# Editing a minibinder against an ABM domain-containing protein

The target was an ABM domain-containing protein from Planctomycetota.

Target sequence: MSVLSVFHIEVHPEQEKAFVADVLATFPIAQKQKGLKGAKAYVPVGEKYKYLLITEWESEKDIKNWMENPDHKKVIAKAGKYVKDHCIKRYSPK

Starting binder: SDDELEVETSPADVRRMLEALRAFGVELDSVRRQLRRARGPRMTLRLSRSIIAAILAVWFAENGFLQ

All structures and effects on binding here were computed rather than measured, and they may be mistaken.

## F24N and W59N

At first look, F24N with W59N seemed to hurt predicted binding relative to the template, meaning the best design so far, here the starting one. Binder F24 had rested on target L36, and asparagine found no lasting partner. In helix 3, N59 kept most of tryptophan's neighbours but lost target V75, and the binder shifted. Shedding aromatic surface probably mattered, though neither edit was tested alone.

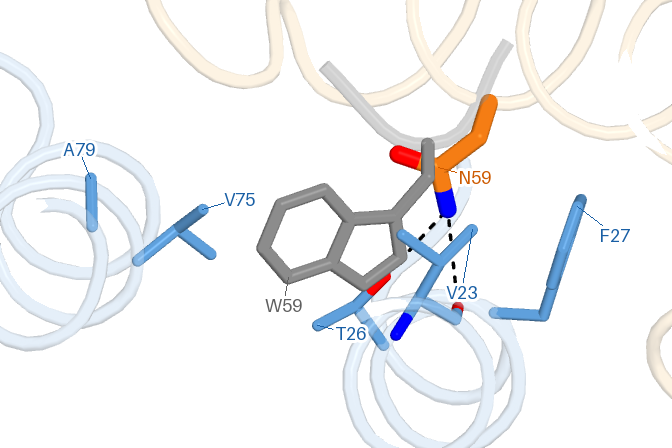
W59N beside target V23, T26, F27 and V75, with the old side chain gray, the new one orange and target residues blue. Only one of the repeated predictions is pictured each time, with dashes for its possible hydrogen bonds; the text follows the consensus of the predictions, so the two can differ.

## I52K

If I52K went into the binder, binding was predicted to weaken. This helix 3 isoleucine had lain against target V20 and Y51, whereas lysine formed a salt bridge with target E16. The charge pair apparently did not repay the lost nonpolar packing.

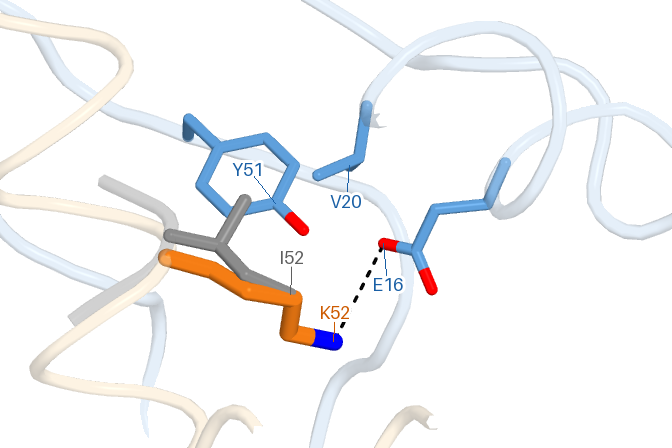
I52K with target E16, V20 and Y51.

## L21H and N63L

Introduced together, L21H and N63L were neutral for predicted binding, so the template stayed. Histidine in helix 1 still met target F27, while leucine in helix 3 kept target V75 and added P28, with no evident net benefit.

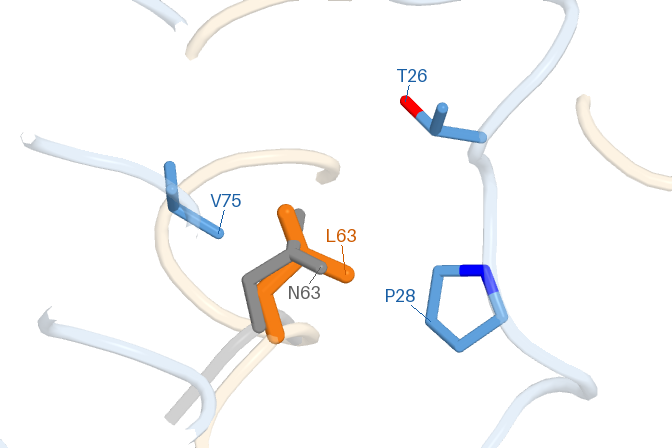
N63L near target T26, P28 and V75.

## L66K

Given L66K, expected binding was essentially unaltered, and the edit was left behind. Leucine in the binder's tail had touched target P28, and lysine held no stable contact, which suggested that this interaction contributed little.

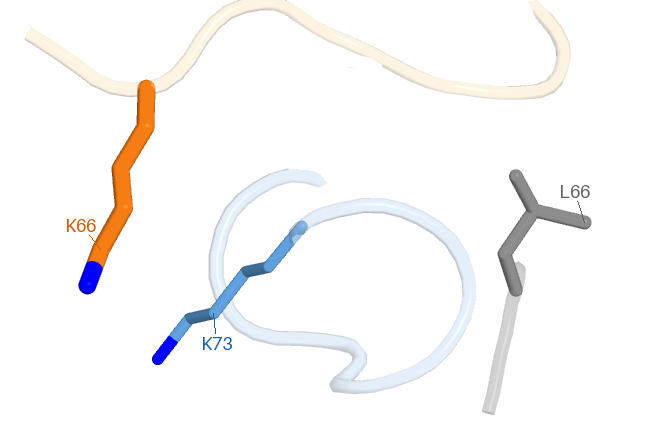
L66K near target K73, with the old binder laid onto the new pose.

## L56I and W59F

With L56I and W59F swapped into helix 3, the mutant ended up a weaker binder in the prediction. Isoleucine retained target F19 and Y51 but let go of V23 and L53. Phenylalanine, lacking tryptophan's ring NH, lost the hydrogen bond to target T26. Either of these conservative edits could have been responsible.

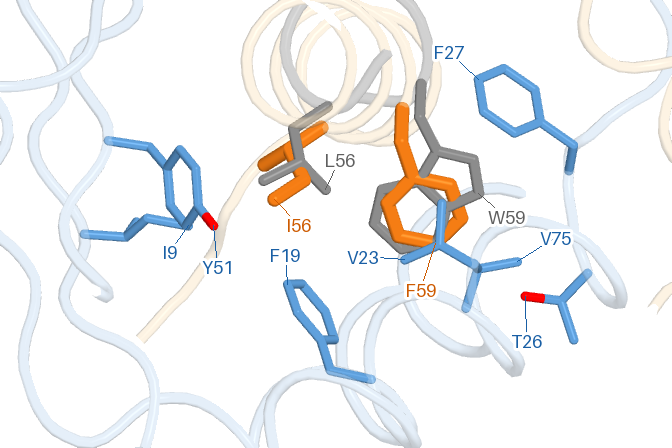
W59F and L56I among target F19, V23, T26, F27, Y51 and V75.

## L45E and I55R

The binder carrying L45E and I55R was predicted to underperform the template by a wide margin. Binder L45, in strand 2, had grazed target L24, and I55, in helix 3, had leaned on target F27. The mutant could not be placed reliably, so I could only infer that charge was unwelcome beside this nonpolar patch or disturbed the binder's fold.

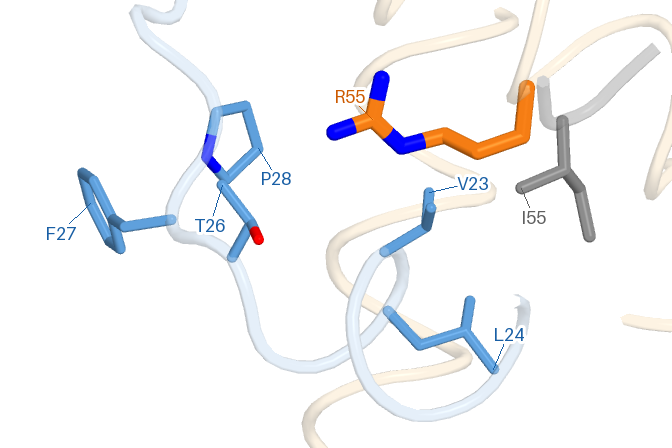
I55R with target V23, L24, T26, F27 and P28.

## R49K

On a quick reading, R49K seemed neutral for predicted binding. Lysine in helix 3 preserved the salt bridge to target E16, so either positive side chain appeared to serve. The template kept arginine.

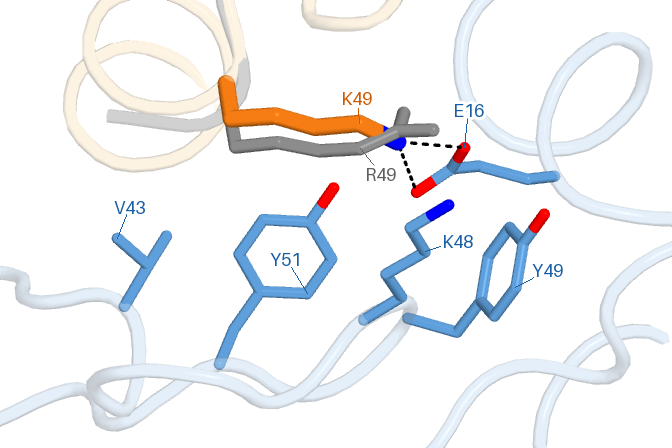
R49K near target E16, V43, K48 and Y51.

## F60M

When F60M was introduced, modelled binding weakened. The phenylalanine, in helix 3, had nestled among target F7, L53 and I76, and methionine traded I76 for I9. Both are hydrophobic, so this pocket seemingly preferred a broad, rigid ring to a flexible chain.

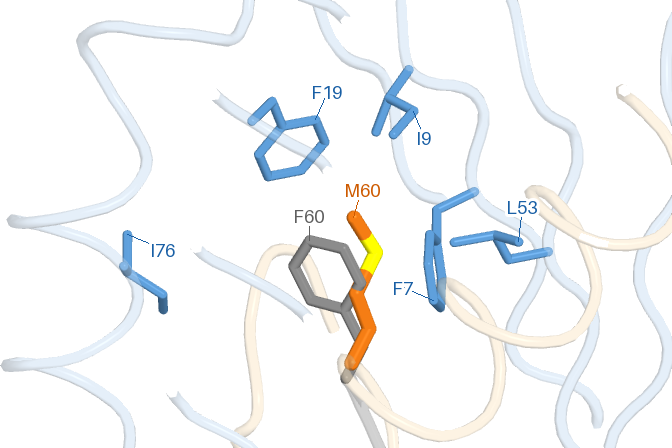
F60M among target F7, I9, F19, L53 and I76.

## F65D

Placed in this binder, F65D was an improvement for predicted binding, and the mutant became the template. Phenylalanine in the tail had touched target Q33, but aspartate lay against target F7, W66 and I88. Binder W59 also gained target I76 and A79. The benefit may therefore have come from repositioning the tail and settling the neighbouring helix.

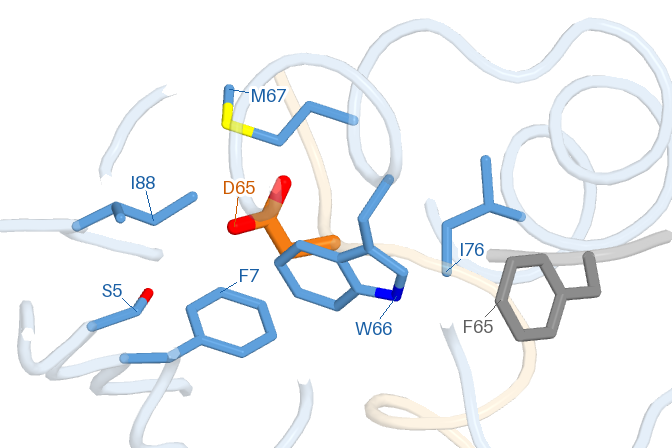
F65D with target F7, W66 and I88, the old binder laid onto the new pose.

## V7R and R16S

With V7R and R16S, expected binding was greatly diminished. In the template, V7 in strand 1 had covered target V20 and A21, and R16 in helix 1 had met target P28. No trustworthy arrangement emerged for the mutant. A long, charged arginine plausibly suited valine's small nonpolar site poorly, but the two effects could not be separated.

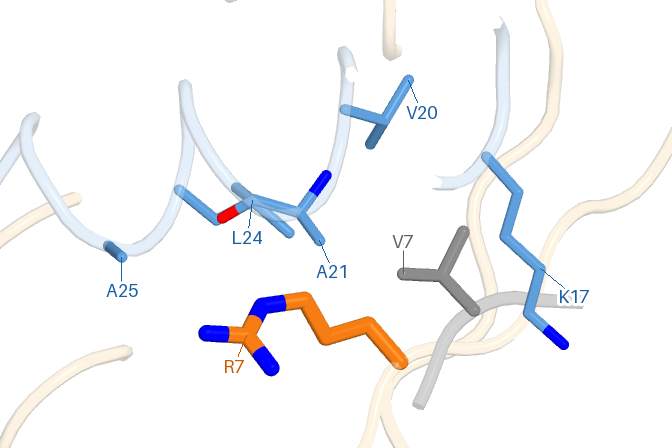
V7R beside target K17, V20, A21 and L24.

## D13S and A57L

Swapping in D13S and A57L gave a stronger predicted binder, and both edits joined F65D in the template. In helix 3, alanine had reached only target A41, while leucine spread across A39, K40, A41 and L53 on the target's strands. Serine in helix 1 merely brushed target L24 and A25, where aspartate had packed. Filling spare room over the strands was an appealing explanation, although removing the charge could also have helped.

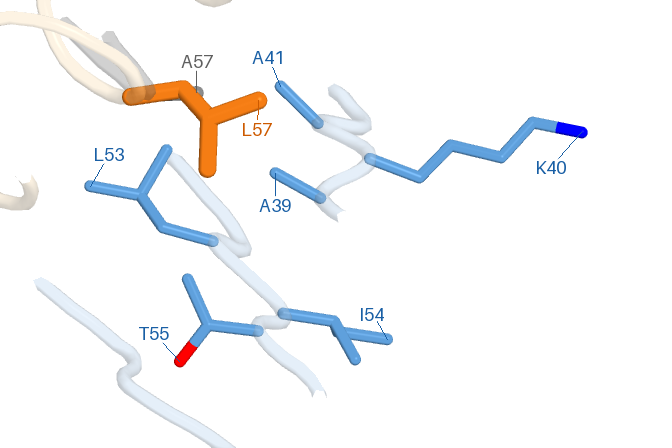
A57L against target A39, K40, A41 and L53.

## A20W

The mutant bearing A20W fell short of the template in computed binding. Alanine in helix 1 had sat against target F27. Tryptophan extended over target P28, I29 and A30 too, and hydrogen-bonded to the P28 backbone. Those gains did not explain the outcome, but binder R49 changed partners, hinting that the bulk disturbed the fit elsewhere.

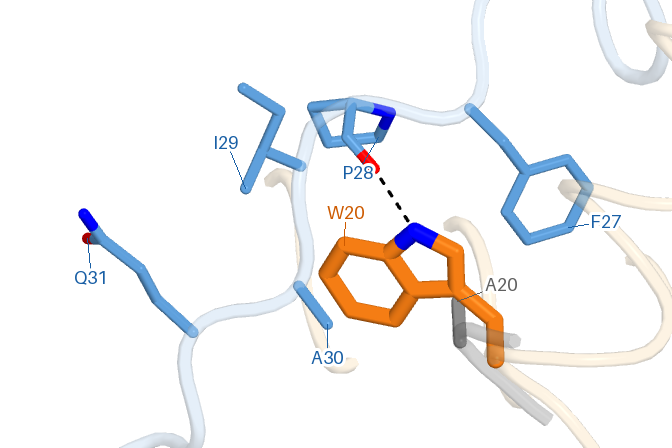
A20W with target F27, P28, I29 and A30.

## R16V and L21I

At a glance, R16V with L21I made little difference to predicted binding, and neither was kept. Both helix 1 positions faced target F27. Valine held on to it without arginine's hydrogen bond to its backbone, and isoleucine only skimmed it. That hydrogen bond thus looked dispensable, at least in this pairing.

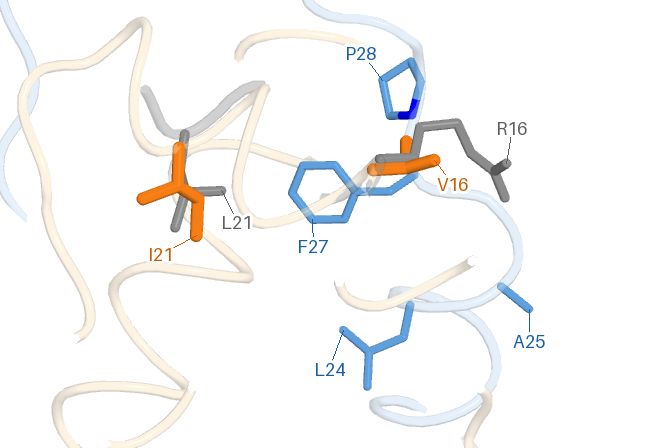
R16V and L21I near target L24, A25, F27 and P28.

## S50R

If S50R was added, binding was expected to stay about the same, and the template stood. Serine and arginine alike scarcely reached target V43 from helix 3, so this position probably lay too far toward the edge to matter.

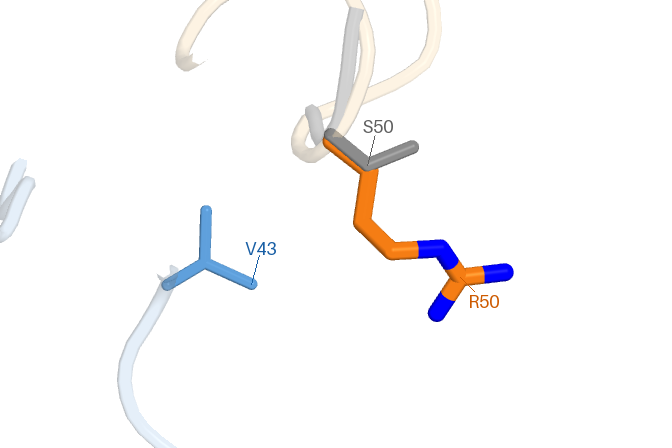
S50R beside target V43.

## L5Q and Q67F

Brought in as a pair, L5Q and Q67F were a setback for predicted binding. Leucine in strand 1 had lain along target E16, K17 and V20, where glutamine offered just a hydrogen bond to E16. At the binder's end, a glancing contact with target M67 gave way to phenylalanine packing against A79, G80, V83 and H86, while binder L66 lost target H86. The losses perhaps outweighed the new ring's contribution.

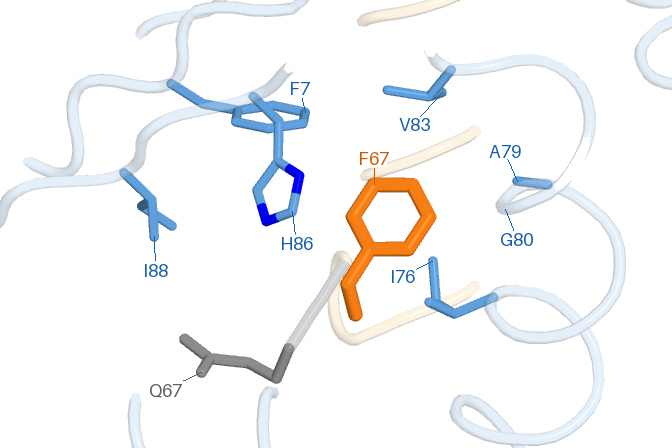
Q67F among target A79, G80, V83 and H86.

## R16E and R49I

Given R16E and R49I, the prediction was for sharply reduced binding, with no dependable placement on the target. Binder R16 had hydrogen-bonded to the backbone of target F27. In this template R49 had done likewise with target E47, while lying against V43 and K48. Losing those bonds, or making the binder considerably more negative, might have been the cause.

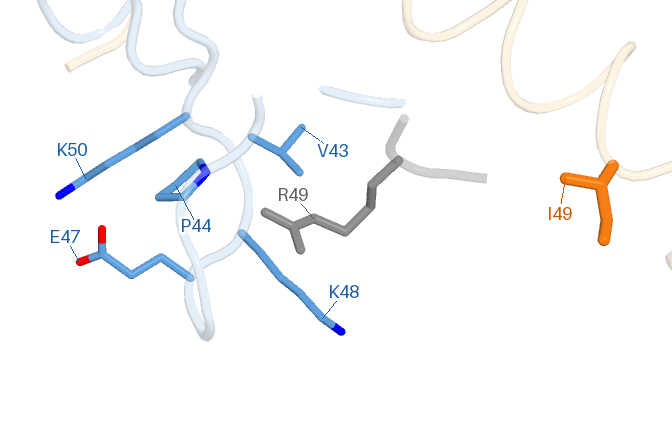
R49I near target V43, E47 and K48, with the mutant laid onto the earlier design's pose.

## The resulting design and what the target favored

The best design carried D13S, A57L and F65D. Its predicted binding was far better than the start's, and its interface was modelled with confidence.

Final binder: SDDELEVETSPASVRRMLEALRAFGVELDSVRRQLRRARGPRMTLRLSRSIIAAILLVWFAENGDLQ

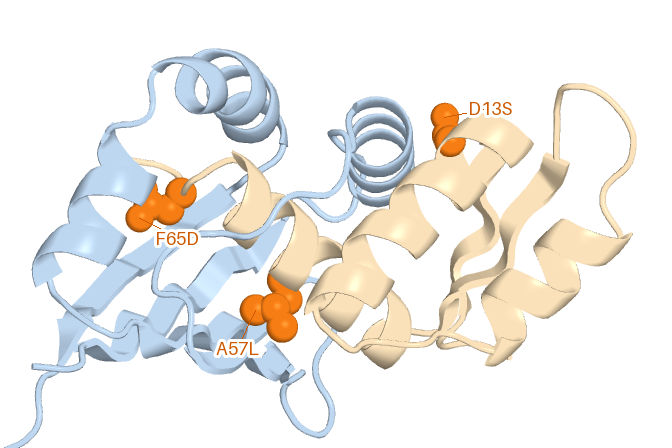
The whole final complex, with the target pale blue, the binder pale orange and the side chains changed by D13S, A57L and F65D as orange spheres.

So what did this target want? The predictions favored a hydrophobic face on binder helix 3: I52 against target Y51, I55 against F27, and L56 against F19 and V23. They favored keeping tryptophan at binder position 59, which combined packing with a hydrogen bond to target T26, and an aromatic ring at 60. Leucine at 57, accompanied by serine at 13, extended that face over the target's strands. In the tail, aspartate was preferred to phenylalanine at 65, and in the final complex it formed a salt bridge with target R90.

Around that core, the predictions favored nonpolar residues at binder positions 5 and 7, a small one at 20 and probably a positive one at 49, while 50 and 66 tolerated the edits tried. Several of these readings rested on paired edits. The changes to avoid were charged or polar replacements at the main nonpolar contacts, loss of the aromatic anchors, and extra bulk beside target F27.